Interviewer: The target is an ACT domain-containing protein from Rhodospirillaceae: MVLLEASTRRGFHEAVHDIAEAINAAGGWVVTHQFFSNRLASIAFELPARELAAFAAALGDLGVTLHQPVPDRGTEATEIAVQLSITFVQDGPDIRRDVPAFG

The starting binder is this nanobody: EVQLVESGGGTVQPGGSLRLSCEVSGTGFTILRMGWDRQAPGKQRELVATIHINGKIDYADSVKGRFAISRDKDKNTVYLEMNNLKPEDTAVYYCDVRVLYPGALDGERSWGQGTQVTVSS

Predicted complex (target, then binder):
Amino acid sequence: MVLLEASTRRGFHEAVHDIAEAINAAGGWVVTHQFFSNRLASIAFELPARELAAFAAALGDLGVTLHQPVPDRGTEATEIAVQLSITFVQDGPDIRRDVPAFG
Amino acid sequence: EVQLVESGGGTVQPGGSLRLSCEVSGTGFTILRMGWDRQAPGKQRELVATIHINGKIDYADSVKGRFAISRDKDKNTVYLEMNNLKPEDTAVYYCDVRVLYPGALDGERSWGQGTQVTVSS
């Protein structure tokens, strides 16, 4: 299992949605997620090991910064389990989007 | 609801062939991937073959060149053609499907009940 930590200045709901779409596009799938607060989320997912580096680059394009280099998992089609922890940094420009993200 | 109907297992001699099928029924979801796992006695379950939503296909190294996975998109059916079967291919084979319901972040995993494949002389 691969443990990744990331942060983003993007809005909580939009960033999580875009991350999930990027996982699916990489041939992966989200197993489960948990919202600990409006500042911290976790996404557990699986994807082919060979796709991990491209997925990491896609996160950067989405404005999601990984805090560590991704491990070299080789070129095999072996699926790996990943736990991604995301911190939502709210000390940048105030983004007042849809208030009912929590209902 | 996702419902899986597996068929095609059995007993064959080494070098023989079998075709497994798994029909995925239900409505209101997108299939993210379809595939087959297997579990041999005393071993861990392993991925055999998978077709992803984008059409990309992956095989375990142990079956490349002998097994072929395919999909009938009109029927949501996945097939595993197994050729040149060896005693080490003996296992219970499980249909393994991942779906996504509209509005969900999490995919849902479904396994079939399994079908026995036995390769014996």

Where do they meet?

Designer: Around the target's strand from W29 to H33, the neighbouring helix, and a patch including R50, E51 and E79. Numbering is sequential along each chain, without an antibody scheme. Every structure and outcome here is computed, not measured.

Interviewer: The binder's R98, in CDR3, rests against target W29. Does R98E lose or gain affinity?

Designer: It is predicted to lose heavily, with no reliable pose. Nearby target E46 may repel the new acid.

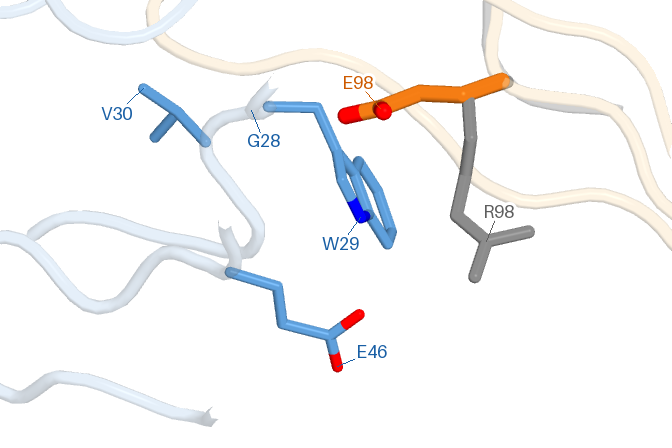
R98E overlaid on the earlier pose near target W29 and E46, with the old side chain gray, the new orange and target residues blue. Only one of the repeated predictions is pictured each time, with dashes for its possible hydrogen bonds; a bond that most other predictions lack is treated as absent in the text.

Interviewer: In CDR2, K56 pairs with target E51 but sits near positive R50. Could K56Y cost some grip?

Designer: No, the predicted grip stays about the same. Tyrosine lies against target P48 and R50, perhaps offsetting the lost salt bridge. We keep lysine.

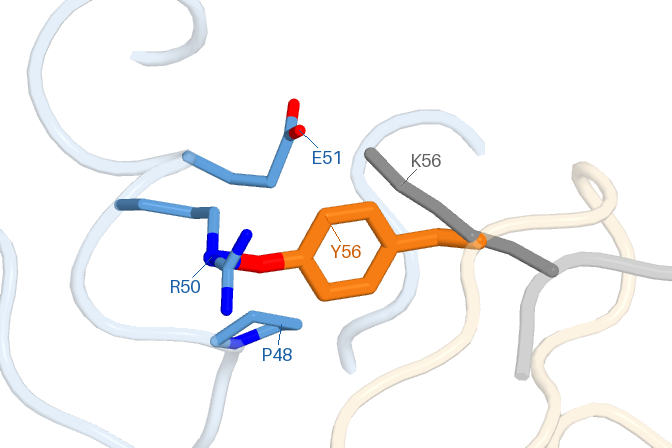
K56Y with target P48, R50 and E51.

Interviewer: Does R98Y, replacing the arginine against target W29, improve or spoil binding?

Designer: It spoils predicted binding badly, leaving no convincing pose. An aromatic ring apparently cannot substitute for arginine here.

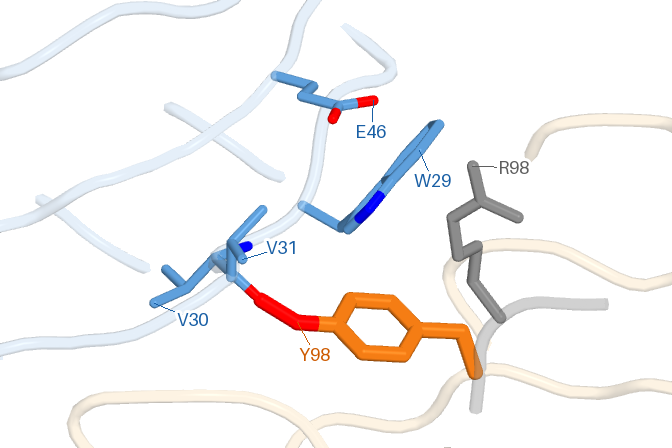
R98Y near target W29, V31 and E46.

Interviewer: In CDR3, Y101 has no steady partner, D106 touches target V31 and T32 and hydrogen-bonds to H33, and G107 bonds backbone to backbone with target V30. Does Y101P+D106G+G107A lose or gain?

Designer: Predicted affinity drops sharply, and the pose is uncertain. Proline and glycine could reshape the loop, but no single edit can be blamed.

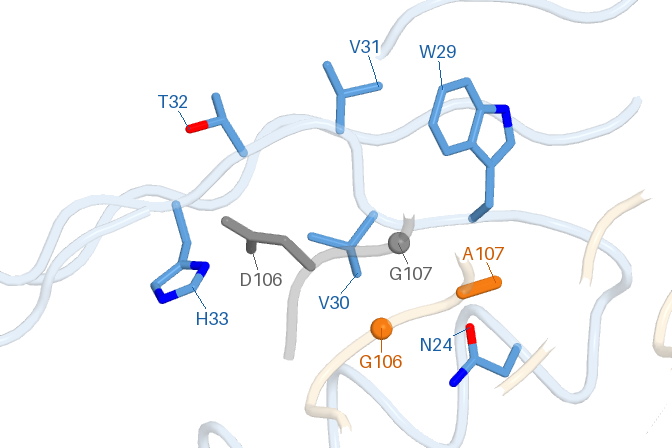
D106G and G107A along target W29 to H33.

Interviewer: Could G107A alone, at that backbone bond to target V30, loosen the grip?

Designer: No, the modelled grip tightens, making this the running best. The bond survives and the added methyl meets target W29, probably adding hydrophobic packing while steadying the loop.

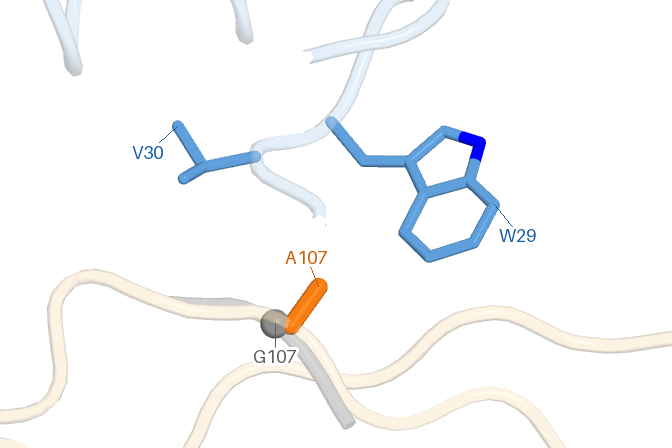
G107A with target W29 and V30.

Interviewer: Does R98V, shortening the side chain against target W29, help or hurt?

Designer: It hurts badly in the prediction, with no dependable pose. In this setting, arginine's reach or charge may matter.

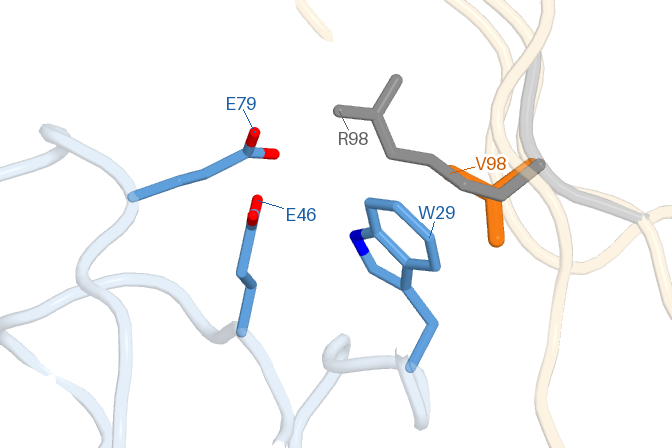
R98V overlaid on the earlier pose near target W29, E46 and E79.

Interviewer: CDR2's D58 pairs with target R50 and touches A77. CDR3's L105 nestles among target V16, A20, H33 and F35, while D106 bonds to H33. Does D58F+L105P+D106R lose or gain?

Designer: A large loss is predicted, without a credible pose. A salt bridge, a hydrophobic anchor and a polar contact are altered together, so the cause is unresolved.

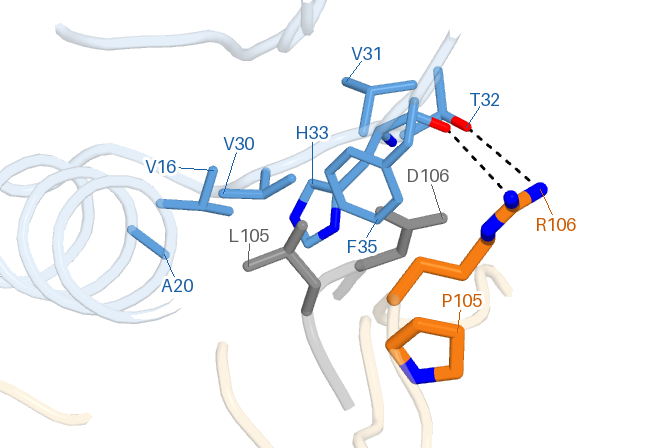
L105P and D106R near target V16, A20, H33 and F35.

Interviewer: Could L105M, replacing the leucine in that hydrophobic patch, cost grip?

Designer: No, the computed grip is much as before. Methionine keeps target V16, A20 and H33, trading F35 for V30 and I43. Either greasy side chain seems to fit, and leucine stays.

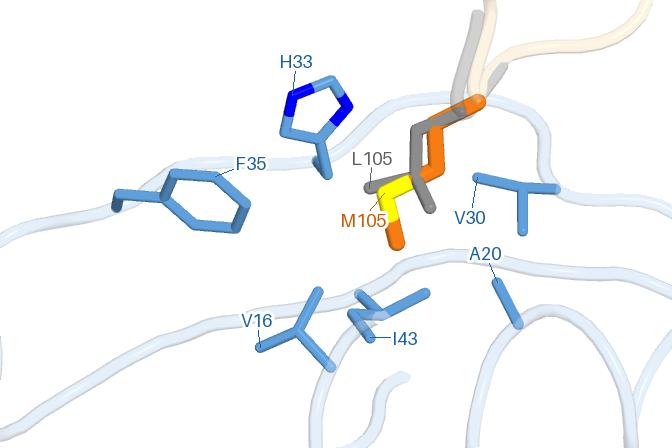
L105M with target V16, A20, V30, H33, F35 and I43.

Interviewer: D106 lies along target V31 and T32, bonded to H33. Does D106E improve or spoil binding?

Designer: It weakens predicted binding, despite new hydrogen bonds to target T32 and the H33 backbone. The contacts don't explain that, though the longer side chain might be strained.

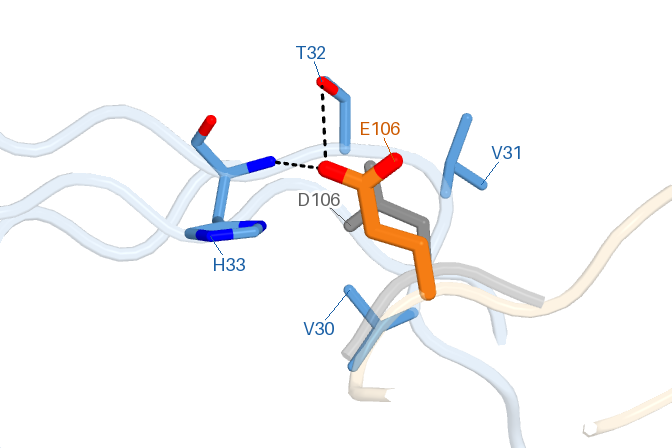
D106E with target V31, T32 and H33.

Interviewer: D58 has its salt bridge to target R50 and touches A77. Does D58Y lose or gain?

Designer: It gains predicted affinity and becomes the running best. Tyrosine covers target P48, R50 and E51 and hydrogen-bonds to E51, while binder L47 now meets target E79. Broader packing probably outweighs the lost ion pair.

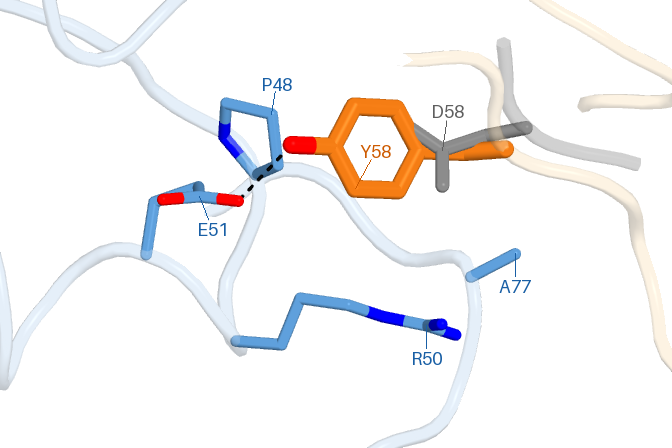
D58Y with target P48, R50, E51 and A77.

Interviewer: R98 and A107 both touch target W29, A107 bonds to V30, and D106 to H33. Could R98L+D106Y+A107L cost grip?

Designer: Yes, the modelled grip loosens greatly, and no pose is trustworthy. Larger side chains may crowd the target's strand, but these effects can't be separated.

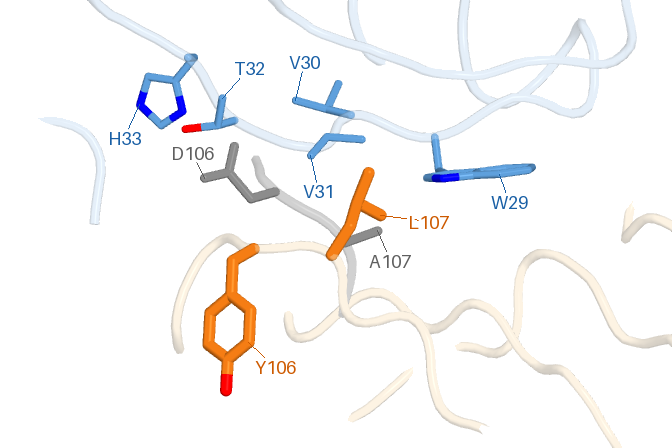
D106Y and A107L overlaid on the earlier pose along target W29 to H33.

Interviewer: The binder's T30, in CDR1, has no lasting target contact. Does T30N improve or spoil binding?

Designer: Seemingly neither, by prediction. Asparagine finds no steady partner either, which likely explains it. Threonine stays.

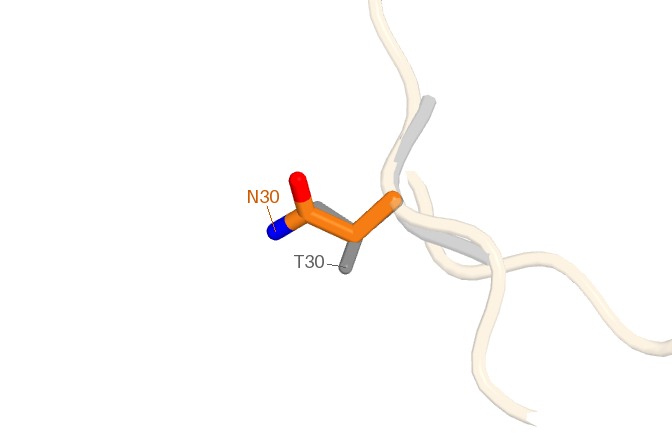
T30N, with no target residue close enough to draw.

Interviewer: Y58 covers target P48 and R50 and bonds to E51. Does Y58R lose or gain?

Designer: It loses a great deal of predicted affinity. Arginine touches the same residues and forms a salt bridge with E51, but puts positive charge beside target R50, and binder K56 stops packing against E51. Repulsion is a plausible cause.

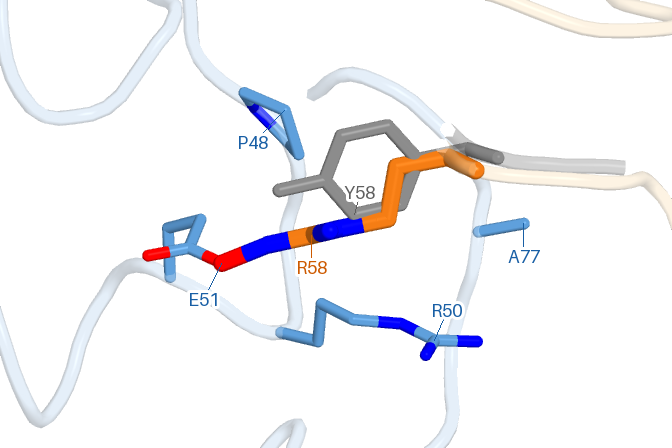
Y58R with target P48, R50 and E51.

Interviewer: CDR2's N54 hydrogen-bonds to the backbone of target A25, R98 touches W29, and D106 bonds to H33. Could N54M+R98L+D106L cost grip?

Designer: Yes, much of the predicted grip goes, with no settled pose. All three swaps remove polar groups, and any could contribute.

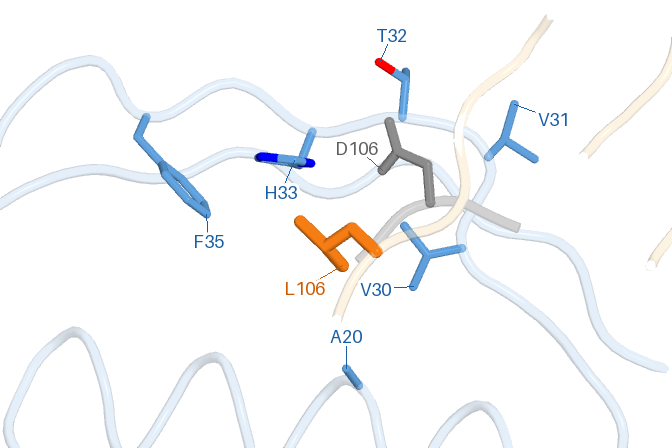
D106L near target V31, T32 and H33.

Interviewer: K56 pairs with target E51, R98 rests on W29, and CDR3's L100 only grazes N24. Does K56G+R98V+L100R improve or spoil binding?

Designer: It improves predicted binding, and all three edits join the running best. R100 forms a salt bridge with target E21 and a hydrogen bond to N24, V98 touches W29, and G56 just brushes R50. The backbone of binder I57 now bonds to target R50, while Y58 moves from P48 and R50 to A77 and T78. Binder L47 leaves target E79.

R98V alone was strongly disfavoured in an earlier background, so context matters. R100 may compensate for the removed arginine, but no candidate isolates that.

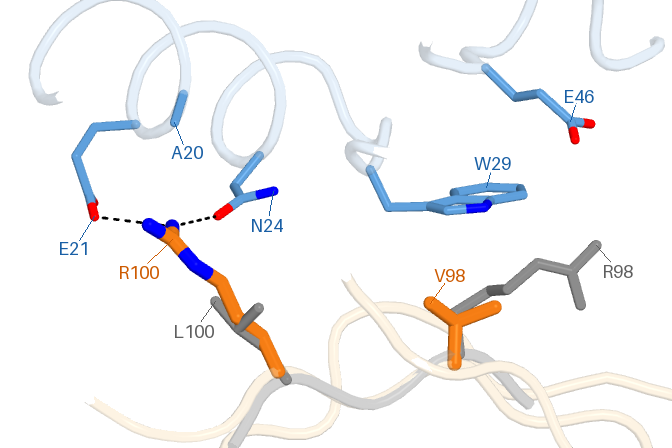
L100R and R98V with target E21, N24 and W29.

Interviewer: D106 still touches target V31 and T32 and bonds to H33. Does D106H lose or gain?

Designer: The predicted loss is large, with no reliable pose. Together with D106E, this suggests the spot suits a short, acidic side chain.

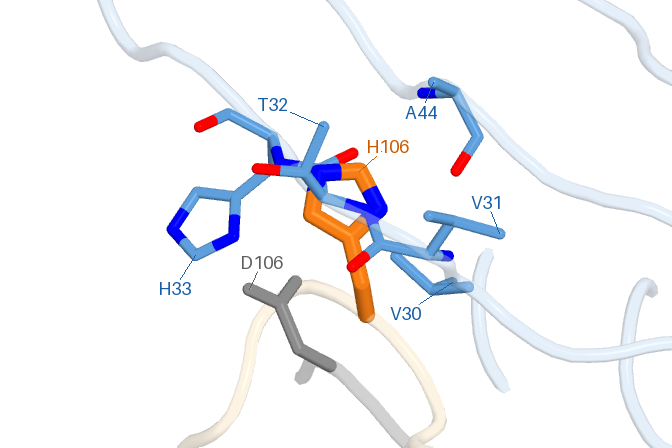
D106H overlaid on the earlier pose near target V31, T32 and H33.

Interviewer: Could N54K, replacing the asparagine bonded to target A25's backbone, cost grip?

Designer: Yes, the computed grip loosens sharply. Lysine pairs with target E21 and touches A25, but the backbone bond goes, and binder H52 leaves target P48. A second positive charge at E21, already R100's partner, probably cannot repay that.

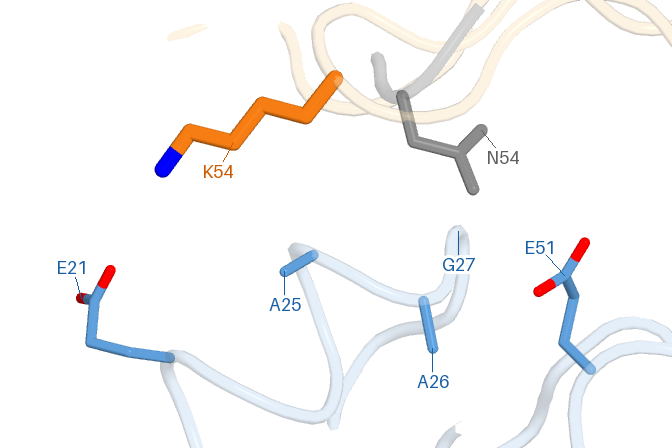
N54K with target E21 and A25.

Interviewer: Which design comes out best overall?

Designer: The one carrying K56G+D58Y+R98V+L100R+G107A, predicted to bind far better than the start, with a confidently modelled interface: EVQLVESGGGTVQPGGSLRLSCEVSGTGFTILRMGWDRQAPGKQRELVATIHINGGIYYADSVKGRFAISRDKDKNTVYLEMNNLKPEDTAVYYCDVVVRYPGALDAERSWGQGTQVTVSS

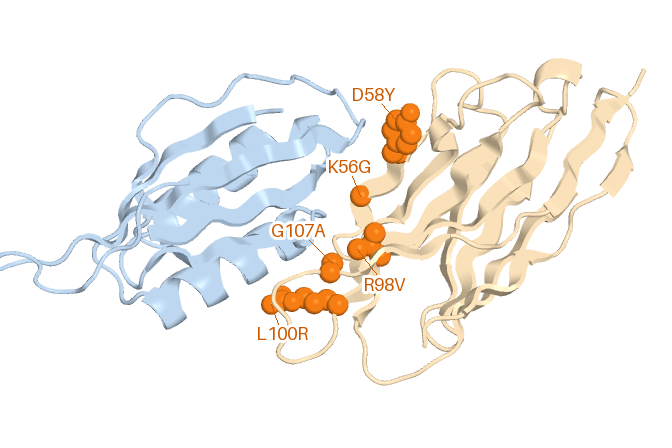
The final complex, with the target pale blue, the binder pale orange and the changed side chains as orange spheres.

Interviewer: What does this target want from a binder?

Designer: The predictions favour a CDR3 fitted closely along the target's strand. That means leucine or methionine at binder 105 against target V16, A20 and H33, aspartate at 106 bonding to H33, and alanine at 107, touching W29 while keeping the backbone bond to V30. Binder 98 also meets W29, as arginine or, within the combination including G56 and R100, as valine. That R100 engages target E21 and N24.

In CDR2, they favour asparagine at 54 for the target's A25 backbone and tyrosine at 58, while 56 is more tolerant. The binder's L32, R33 and H52 contact target N24, E79 and G27 respectively, though no candidate tests them.

They disfavour lengthening or enlarging 106, replacing R98 on its own, and positive charge at 54 or 58. Extra hydrogen bonds or a new salt bridge do not guarantee better predicted binding.